# Fitting a minibinder to a phage protein

How do you cover an oily patch when charged residues lie all around it? The target, a phage protein, offers a largely helical site where aromatic and aliphatic side chains mix with acidic and basic ones. A partner must displace water from the former without leaving the latter buried and unpaired.

Target sequence: MKTLHGRCIRRWKLRFKDICDSKVSSYFRKRDLKGFCRESGVITADAMIEDMAFNNAKFDFDGEYHGWSPEFSKFFDENREKYITEAHLFLNEEATNDEIDDLIEEEISNWN

Starting minibinder, with 64 residues and two helices joined by a loop: MTRRFLERALKQSRLQHDFIKKLYDNAIANGGKGFTEAELRLYASQIDIFARAIRQLEAELAAQ

In silico complex, binder last:
Amino acid sequence: MKTLHGRCIRRWKLRFKDICDSKVSSYFRKRDLKGFCRESGVITADAMIEDMAFNNAKFDFDGEYHGWSPEFSKFFDENREKYITEAHLFLNEEATNDEIDDLIEEEISNWN
Amino acid sequence: MTRRFLERALKQSRLQHDFIKKLYDNAIANGGKGFTEAELRLYASQIDIFARAIRQLEAELAAQ
């Protein structure tokens, strides 16, 4: 079973494949592209996990997806590891490649 | 915006800036082979955009 982090790294590599296959050296592909995609993929996966953990905790706290409050912040801090772990396990099994690709495109579009 | 989101955006902007700059520099060193003139101009423009975004995000975080 491939992990969420590994899958996100793979989707970033596929997103930049056409730029790199025939246009850059083997050295650039093995060092610069691989490093960029690894770090970018980790960021994407961590954001997916953290956002889901936050939303799941918010739902448990007051049954709705309301905004932040000091009381919710304390609840989340006290239960963070649980919600992070549960979100990670869920996303390892249920995240689709289409969902990951959509997030990659959204992140790229937000930088322009 | 929360500090968490700003730190994530800064990390991503730095990663993309560094990557596109290396791609561009490598292409220029090889005389632009394999790249159109339009692609090279786009990469140069993106480098400037990311550098500006990085400075703005750094200033925002420092003001936190």

Every structure and binding effect described here is computed, not measured. Each trial mutates the binder and is compared with the parent, the best design so far.

## Alanine in place of Leu15, isoleucine in place of Leu23

How do these mutations affect the bound state? It is predicted to be greatly destabilised. In the parent's first helix, Leu15 rests against target Phe36 and Glu39, and Leu23 against target Phe28. The variant cannot be placed reliably. Lost hydrophobic packing is plausible, but neither mutation can be singled out.

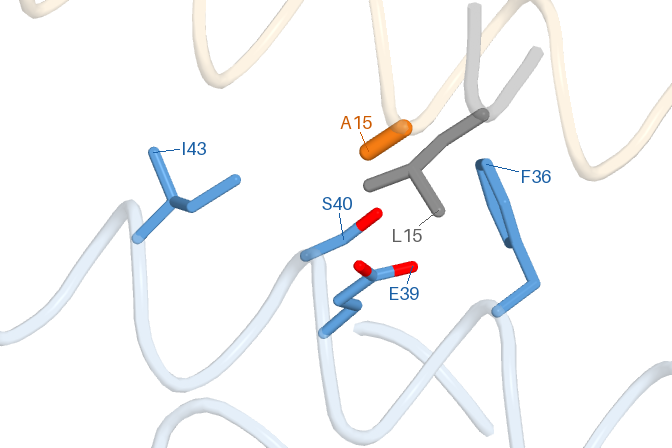
Alanine (orange) in place of Leu15 (gray), with target Phe36, Glu39, Ser40 and Ile43 (blue). In every panel, a dashed line is a polar contact in that particular model; only those that persist from model to model count as bonds in the text.

## Leucine in place of Gln12, glutamate in place of Phe35

How does this pair compare with the parent? It probably falls far short. Gln12, in the first helix, touches target Ile43 and hydrogen-bonds to Glu107, while loop residue Phe35 lies against target Lys23. Leucine cannot form that bond and glutamate has no ring, but without a dependable pose the cause stays open.

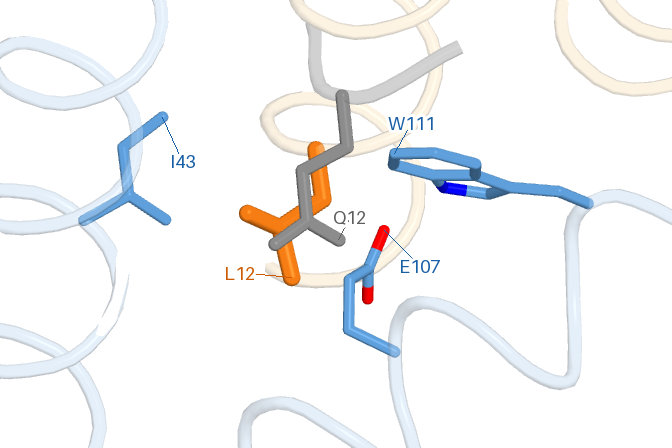
Leucine in place of Gln12, with target Ile43, Glu107 and Trp111.

## Phenylalanine in place of Leu15, methionine in place of Tyr43

What is the verdict on these two? Strongly detrimental, by prediction. Leu15 sits against target Phe36 and Glu39, whereas second-helix Tyr43 only grazes target Ile19. A ring may fit leucine's space poorly, though paired mutations and an uncertain pose cannot establish that.

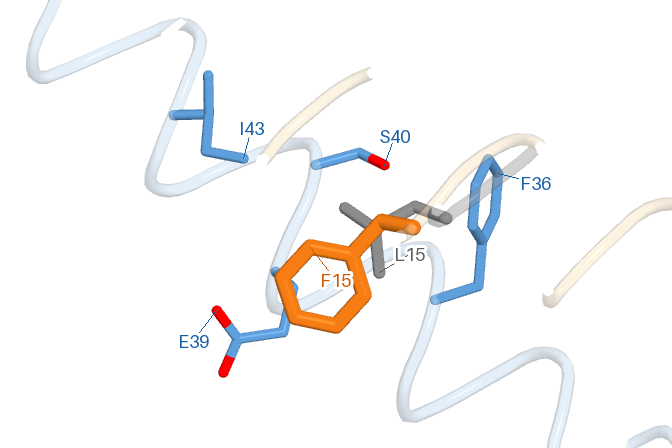
Phenylalanine in place of Leu15, with target Phe36, Glu39, Ser40 and Ile43.

## Alanine in place of Gln16

What does alanine here do to the complex? It is predicted to stabilise it greatly, and this variant becomes the parent. Both residues contact target Trp111 from the first helix, but small, helix-favoring alanine may let the ring settle more comfortably. Binder Gln12 also shifts its hydrogen bond from target Glu107 to Ser40, while packing against Glu107.

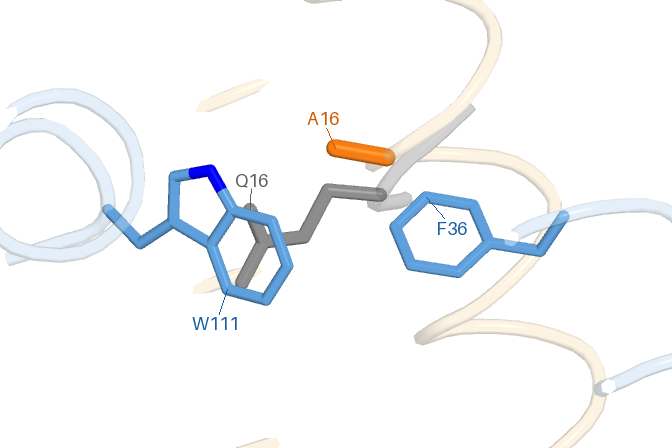
Alanine in place of Gln16, with target Phe36 and Trp111.

## Asparagine in place of Gln12

How does the shorter amide measure up? It probably does far worse than the parent. Asparagine still touches target Glu107 but loses Ile43 and the hydrogen bond to Ser40. With one methylene fewer, it seems to lack the reach.

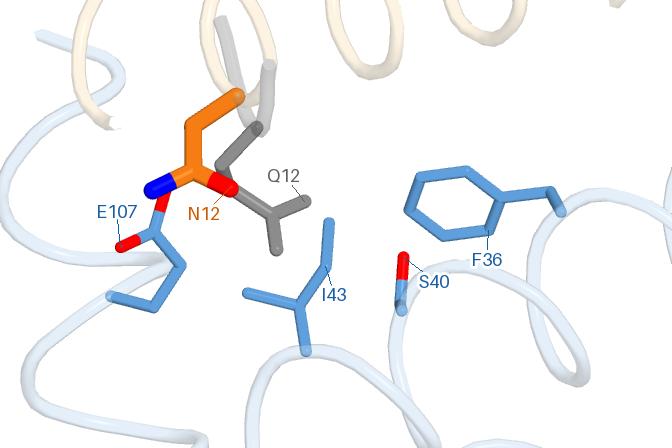
Asparagine in place of Gln12, with target Phe36, Ser40, Ile43 and Glu107.

## Arginine in place of Gln12

And the verdict on arginine? It is predicted to be detrimental. It keeps contact with target Ile43 and forms a salt bridge with Glu107, but gives up the bond to Ser40. A new charge pair apparently does not repay the loss of glutamine's fit.

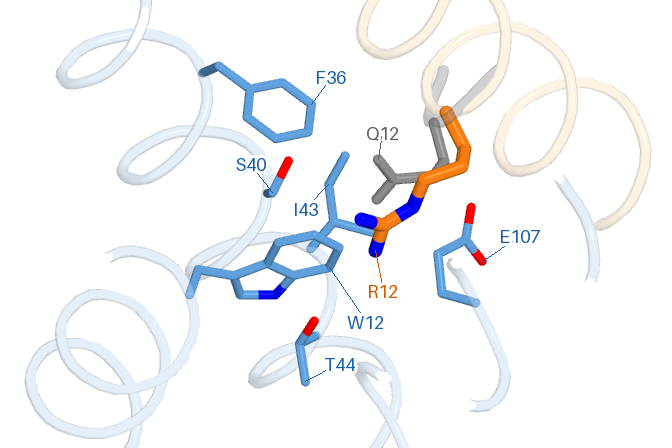
Arginine in place of Gln12, with target residues including Ser40, Ile43 and Glu107.

## Tyrosine in place of Glu39

How does the bound state respond to this tyrosine? It is sharply destabilised in the prediction. Binder Glu39, on the second helix, forms a salt bridge with target Lys23. Neutral tyrosine cannot replace that charge, which may be why no trustworthy pose emerges.

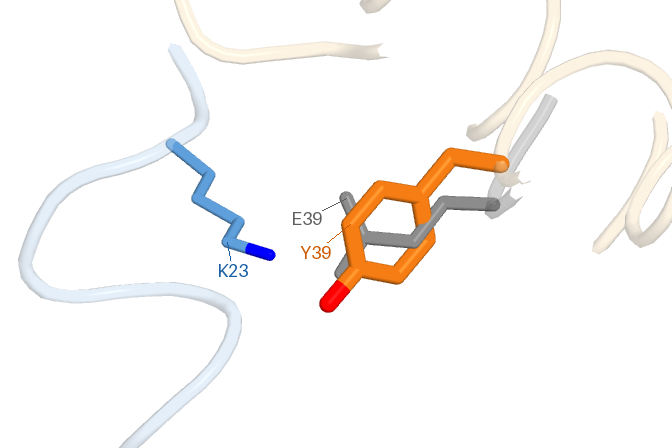
Tyrosine in place of Glu39, laid onto the earlier design's pose, with target Lys23.

## Methionine in place of Ala16

Where does methionine stand against the parent? Probably far behind. It reaches target Phe36 as well as Trp111, yet binder Ile20 loses target Trp111 and binder Ile49 loses target Asn112. As with glutamine, a long side chain here seems to hinder close packing.

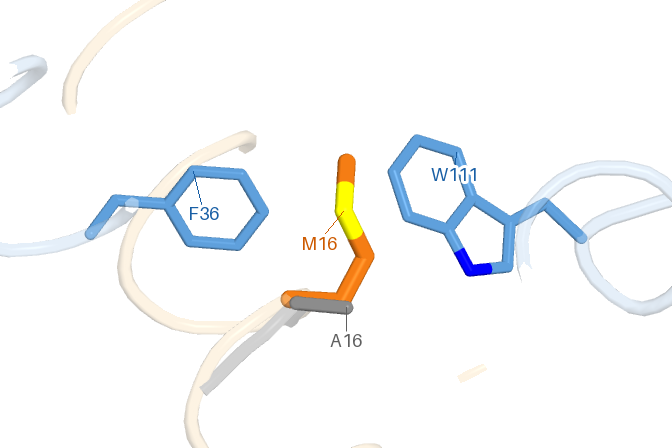
Methionine in place of Ala16, with target Phe36 and Trp111.

## Phenylalanine in place of Leu42

Is this ring a help or a hindrance? A predicted hindrance. Second-helix Leu42 only brushes target Asn112, and phenylalanine finds no lasting contact. Binder Arg4 gains a salt bridge with target Asp51, but binder Ile20 and Ile49 lose target Trp111 and Asn112, suggesting that the cost is indirect.

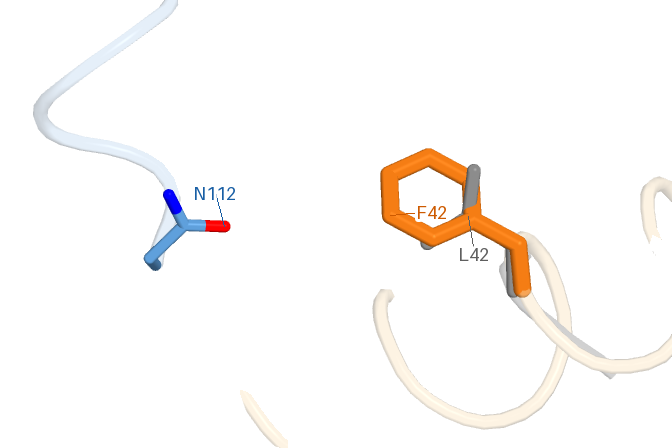
Phenylalanine in place of Leu42, with target Asn112.

## Valine in place of Arg8

What is valine's impact on the complex? It is predicted to destabilise it. From the first helix, Arg8 lies against target Ala47 and forms salt bridges with Glu50 and Asp51. Short, uncharged valine merely skims target Ile43 and offers that acidic patch nothing.

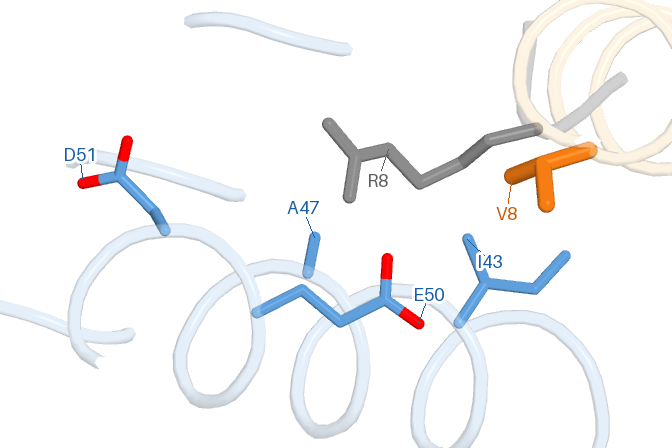
Valine in place of Arg8, with target Ile43, Ala47, Glu50 and Asp51.

## Arginine in place of Lys11, valine in place of Ile49

How does this combination fare? It probably matches the parent, which is retained. Arginine meets target Ile43 as lysine does, and valine, on the second helix, meets target Asn112 as isoleucine does. Similar chemistry and unchanged partners fit the similar result.

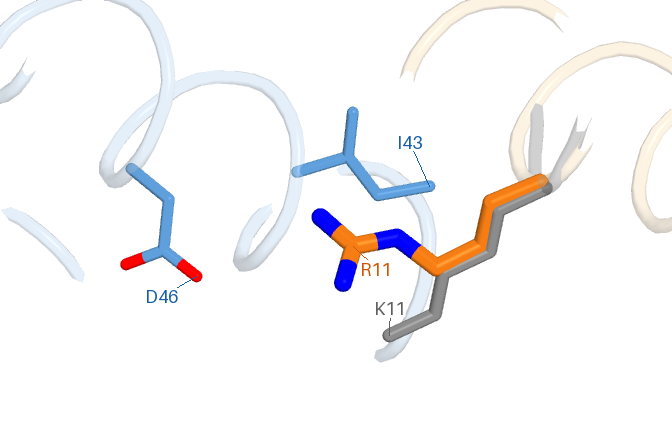
Arginine in place of Lys11, with target Ile43 and Asp46.

## Glutamate in place of Phe35

What is the verdict on this mutation alone? Strongly detrimental, as computed. Glutamate might be expected to pair with target Lys23, but hardly reaches it, although the backbone of binder Gly34 gains a hydrogen bond there. Phenylalanine probably contributes by covering the lysine's hydrocarbon stem.

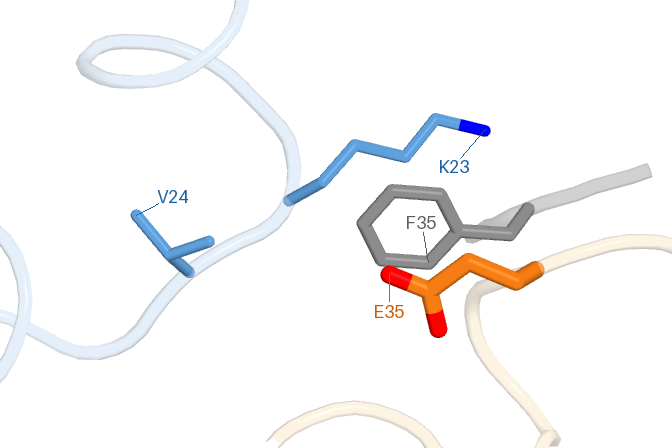
Glutamate in place of Phe35, with target Lys23 and Val24.

## Lysine in place of Arg8, proline in place of Glu39

What becomes of the bound state with both mutations? It is predicted to be much less stable. Lysine stays positive but rests on target Ile43 instead of pairing with Glu50 and Asp51. Proline loses the salt bridge to target Lys23 and may also disturb the helix. Their shares cannot be separated.

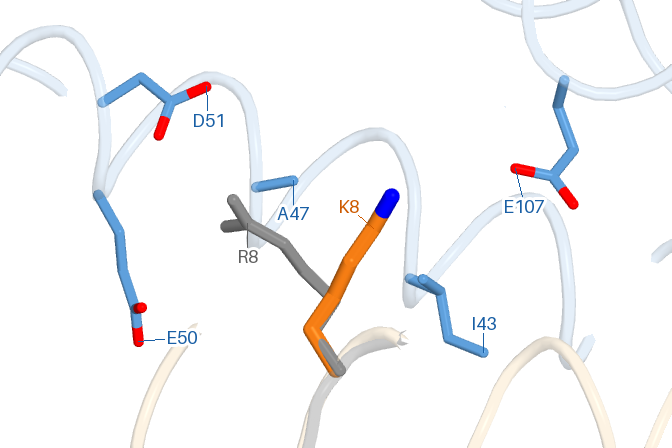
Lysine in place of Arg8, with target Ile43, Ala47, Glu50, Asp51 and Glu107.

## Asparagine in place of Ile49

How does a polar residue here compare? It probably outperforms the parent, and is carried forward. Where isoleucine simply leans on target Asn112, asparagine hydrogen-bonds to the backbone of Trp111 and Asn112. Its amide appears to suit the polar groups at the target's chain end. Binder Leu23 also gains contact with target Ile19.

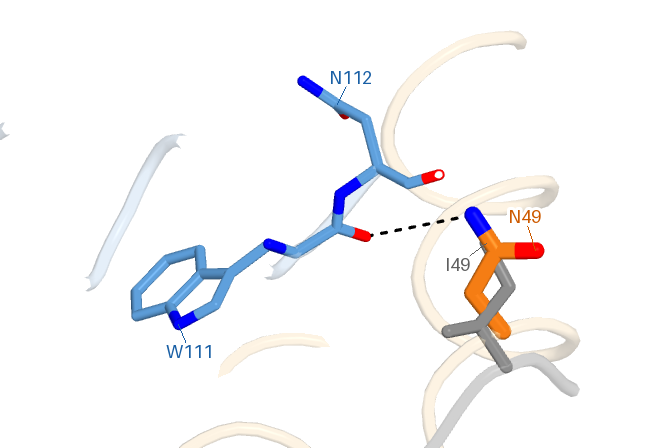
Asparagine in place of Ile49, with target Trp111 and Asn112.

## Valine in place of Glu39

How would you judge this valine? The prediction is strongly unfavorable. The salt bridge to target Lys23 disappears, as do hydrogen bonds from binder Gln12 and Asn49 to target Ser40 and Asn112, despite added packing elsewhere. Every replacement tried here removes the negative charge and does poorly, suggesting that the charge matters.

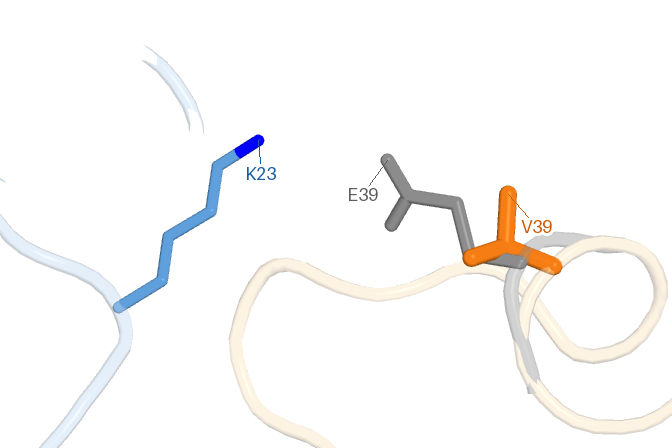
Valine in place of Glu39, with target Lys23.

## Tyrosine in place of Leu23

How does tyrosine rank against the parent's leucine? Probably lower. It keeps target Phe28 but trades Ile19 for Val24. Farther off, binder Gln12 and Asn49 lose their bonds to target Ser40 and Asn112, so the larger ring may shift how the binder sits.

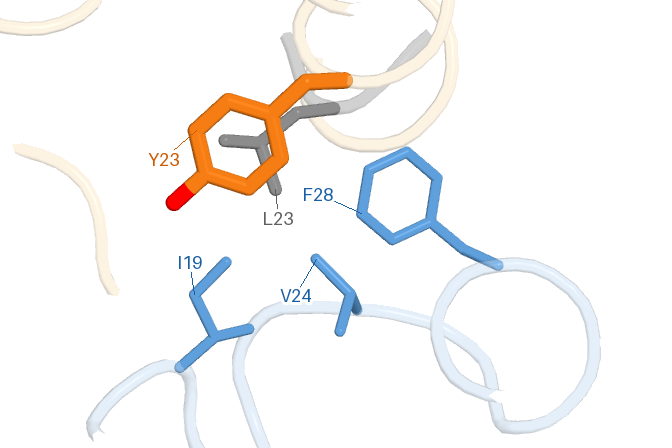
Tyrosine in place of Leu23, with target Ile19, Val24 and Phe28.

## Glutamate in place of Leu23

What does an acid here do to the complex? It is predicted to destabilise it severely. Packing against target Ile19 and Phe28 is lost, and the new carboxylate sits near target Asp32, where like charges probably repel.

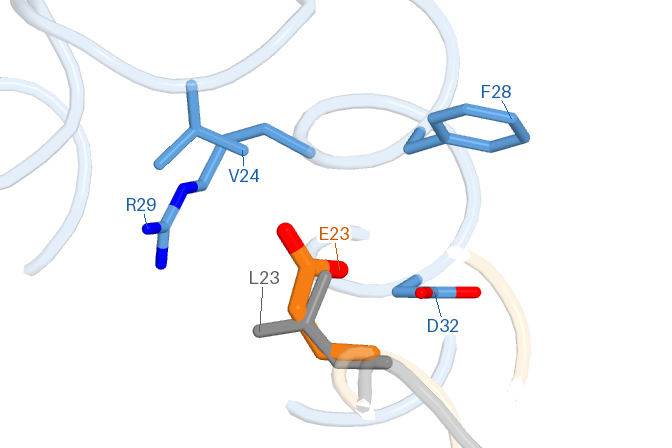
Glutamate in place of Leu23, the old binder laid onto the new pose, with target Val24, Phe28, Arg29 and Asp32.

## Tyrosine in place of Asn26, leucine in place of Phe50

What is the verdict on this pair? It is predicted to be beneficial, and both mutations are kept. First-helix Asn26 scarcely meets target Phe28, whereas tyrosine covers Val24, Ser25 and Phe28 and hydrogen-bonds to the Ser25 backbone. On the second helix, leucine preserves contact with target Trp111. The broader coverage may help, but neither mutation is tested alone.

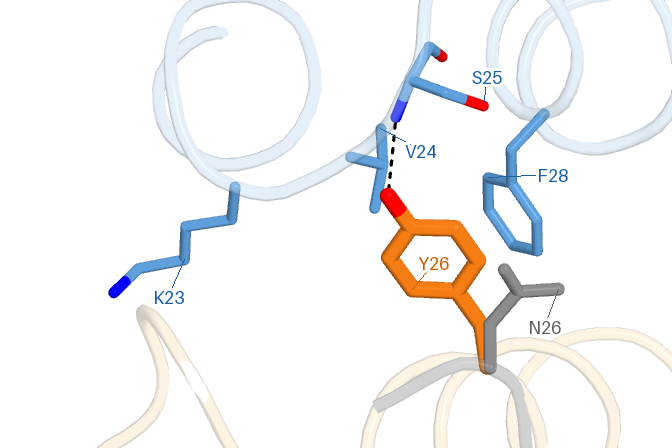
Tyrosine in place of Asn26, with target Lys23, Val24, Ser25 and Phe28.

## What this target wants from a binder

The best design carries Ala16, Tyr26, Asn49 and Leu50, and is predicted to be far better than the start.

Its sequence: MTRRFLERALKQSRLAHDFIKKLYDYAIANGGKGFTEAELRLYASQIDNLARAIRQLEAELAAQ

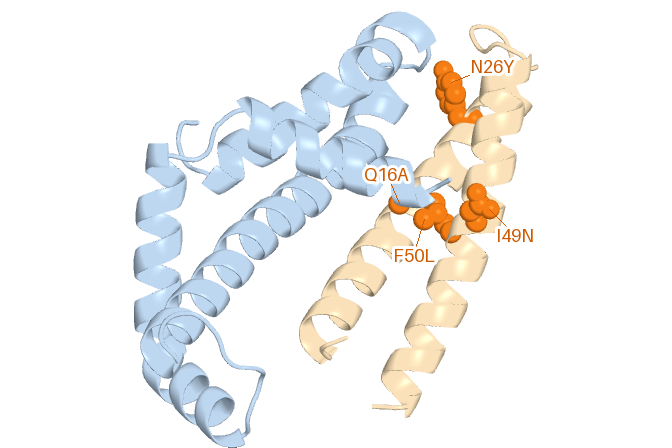
The final complex, with the target pale blue, the binder pale orange and side chains that differ from the start as orange spheres.

The predictions favor a hydrophobic face on the binder's first helix, with Leu15, Phe19 and Leu23 covering the region of target Phe28 and Phe36, though Phe19 is never varied. Target Trp111 is best met by a small residue at binder position 16, supported by Ile20 and Leu50. Tyr26, favored together with Leu50, extends the face onto a target loop.

Around this core, they favor well-placed polar groups: Arg8 for target Glu50 and Asp51, Gln12 for target Ser40, and Asn49 for the target's terminal backbone. Target Lys23 appears to want both the ring of binder Phe35 and the charge of binder Glu39.

They argue against removing those salt bridges, shortening or charging position 12, adding bulk at 16, 23 or 42, and placing an acid at 23 or 35.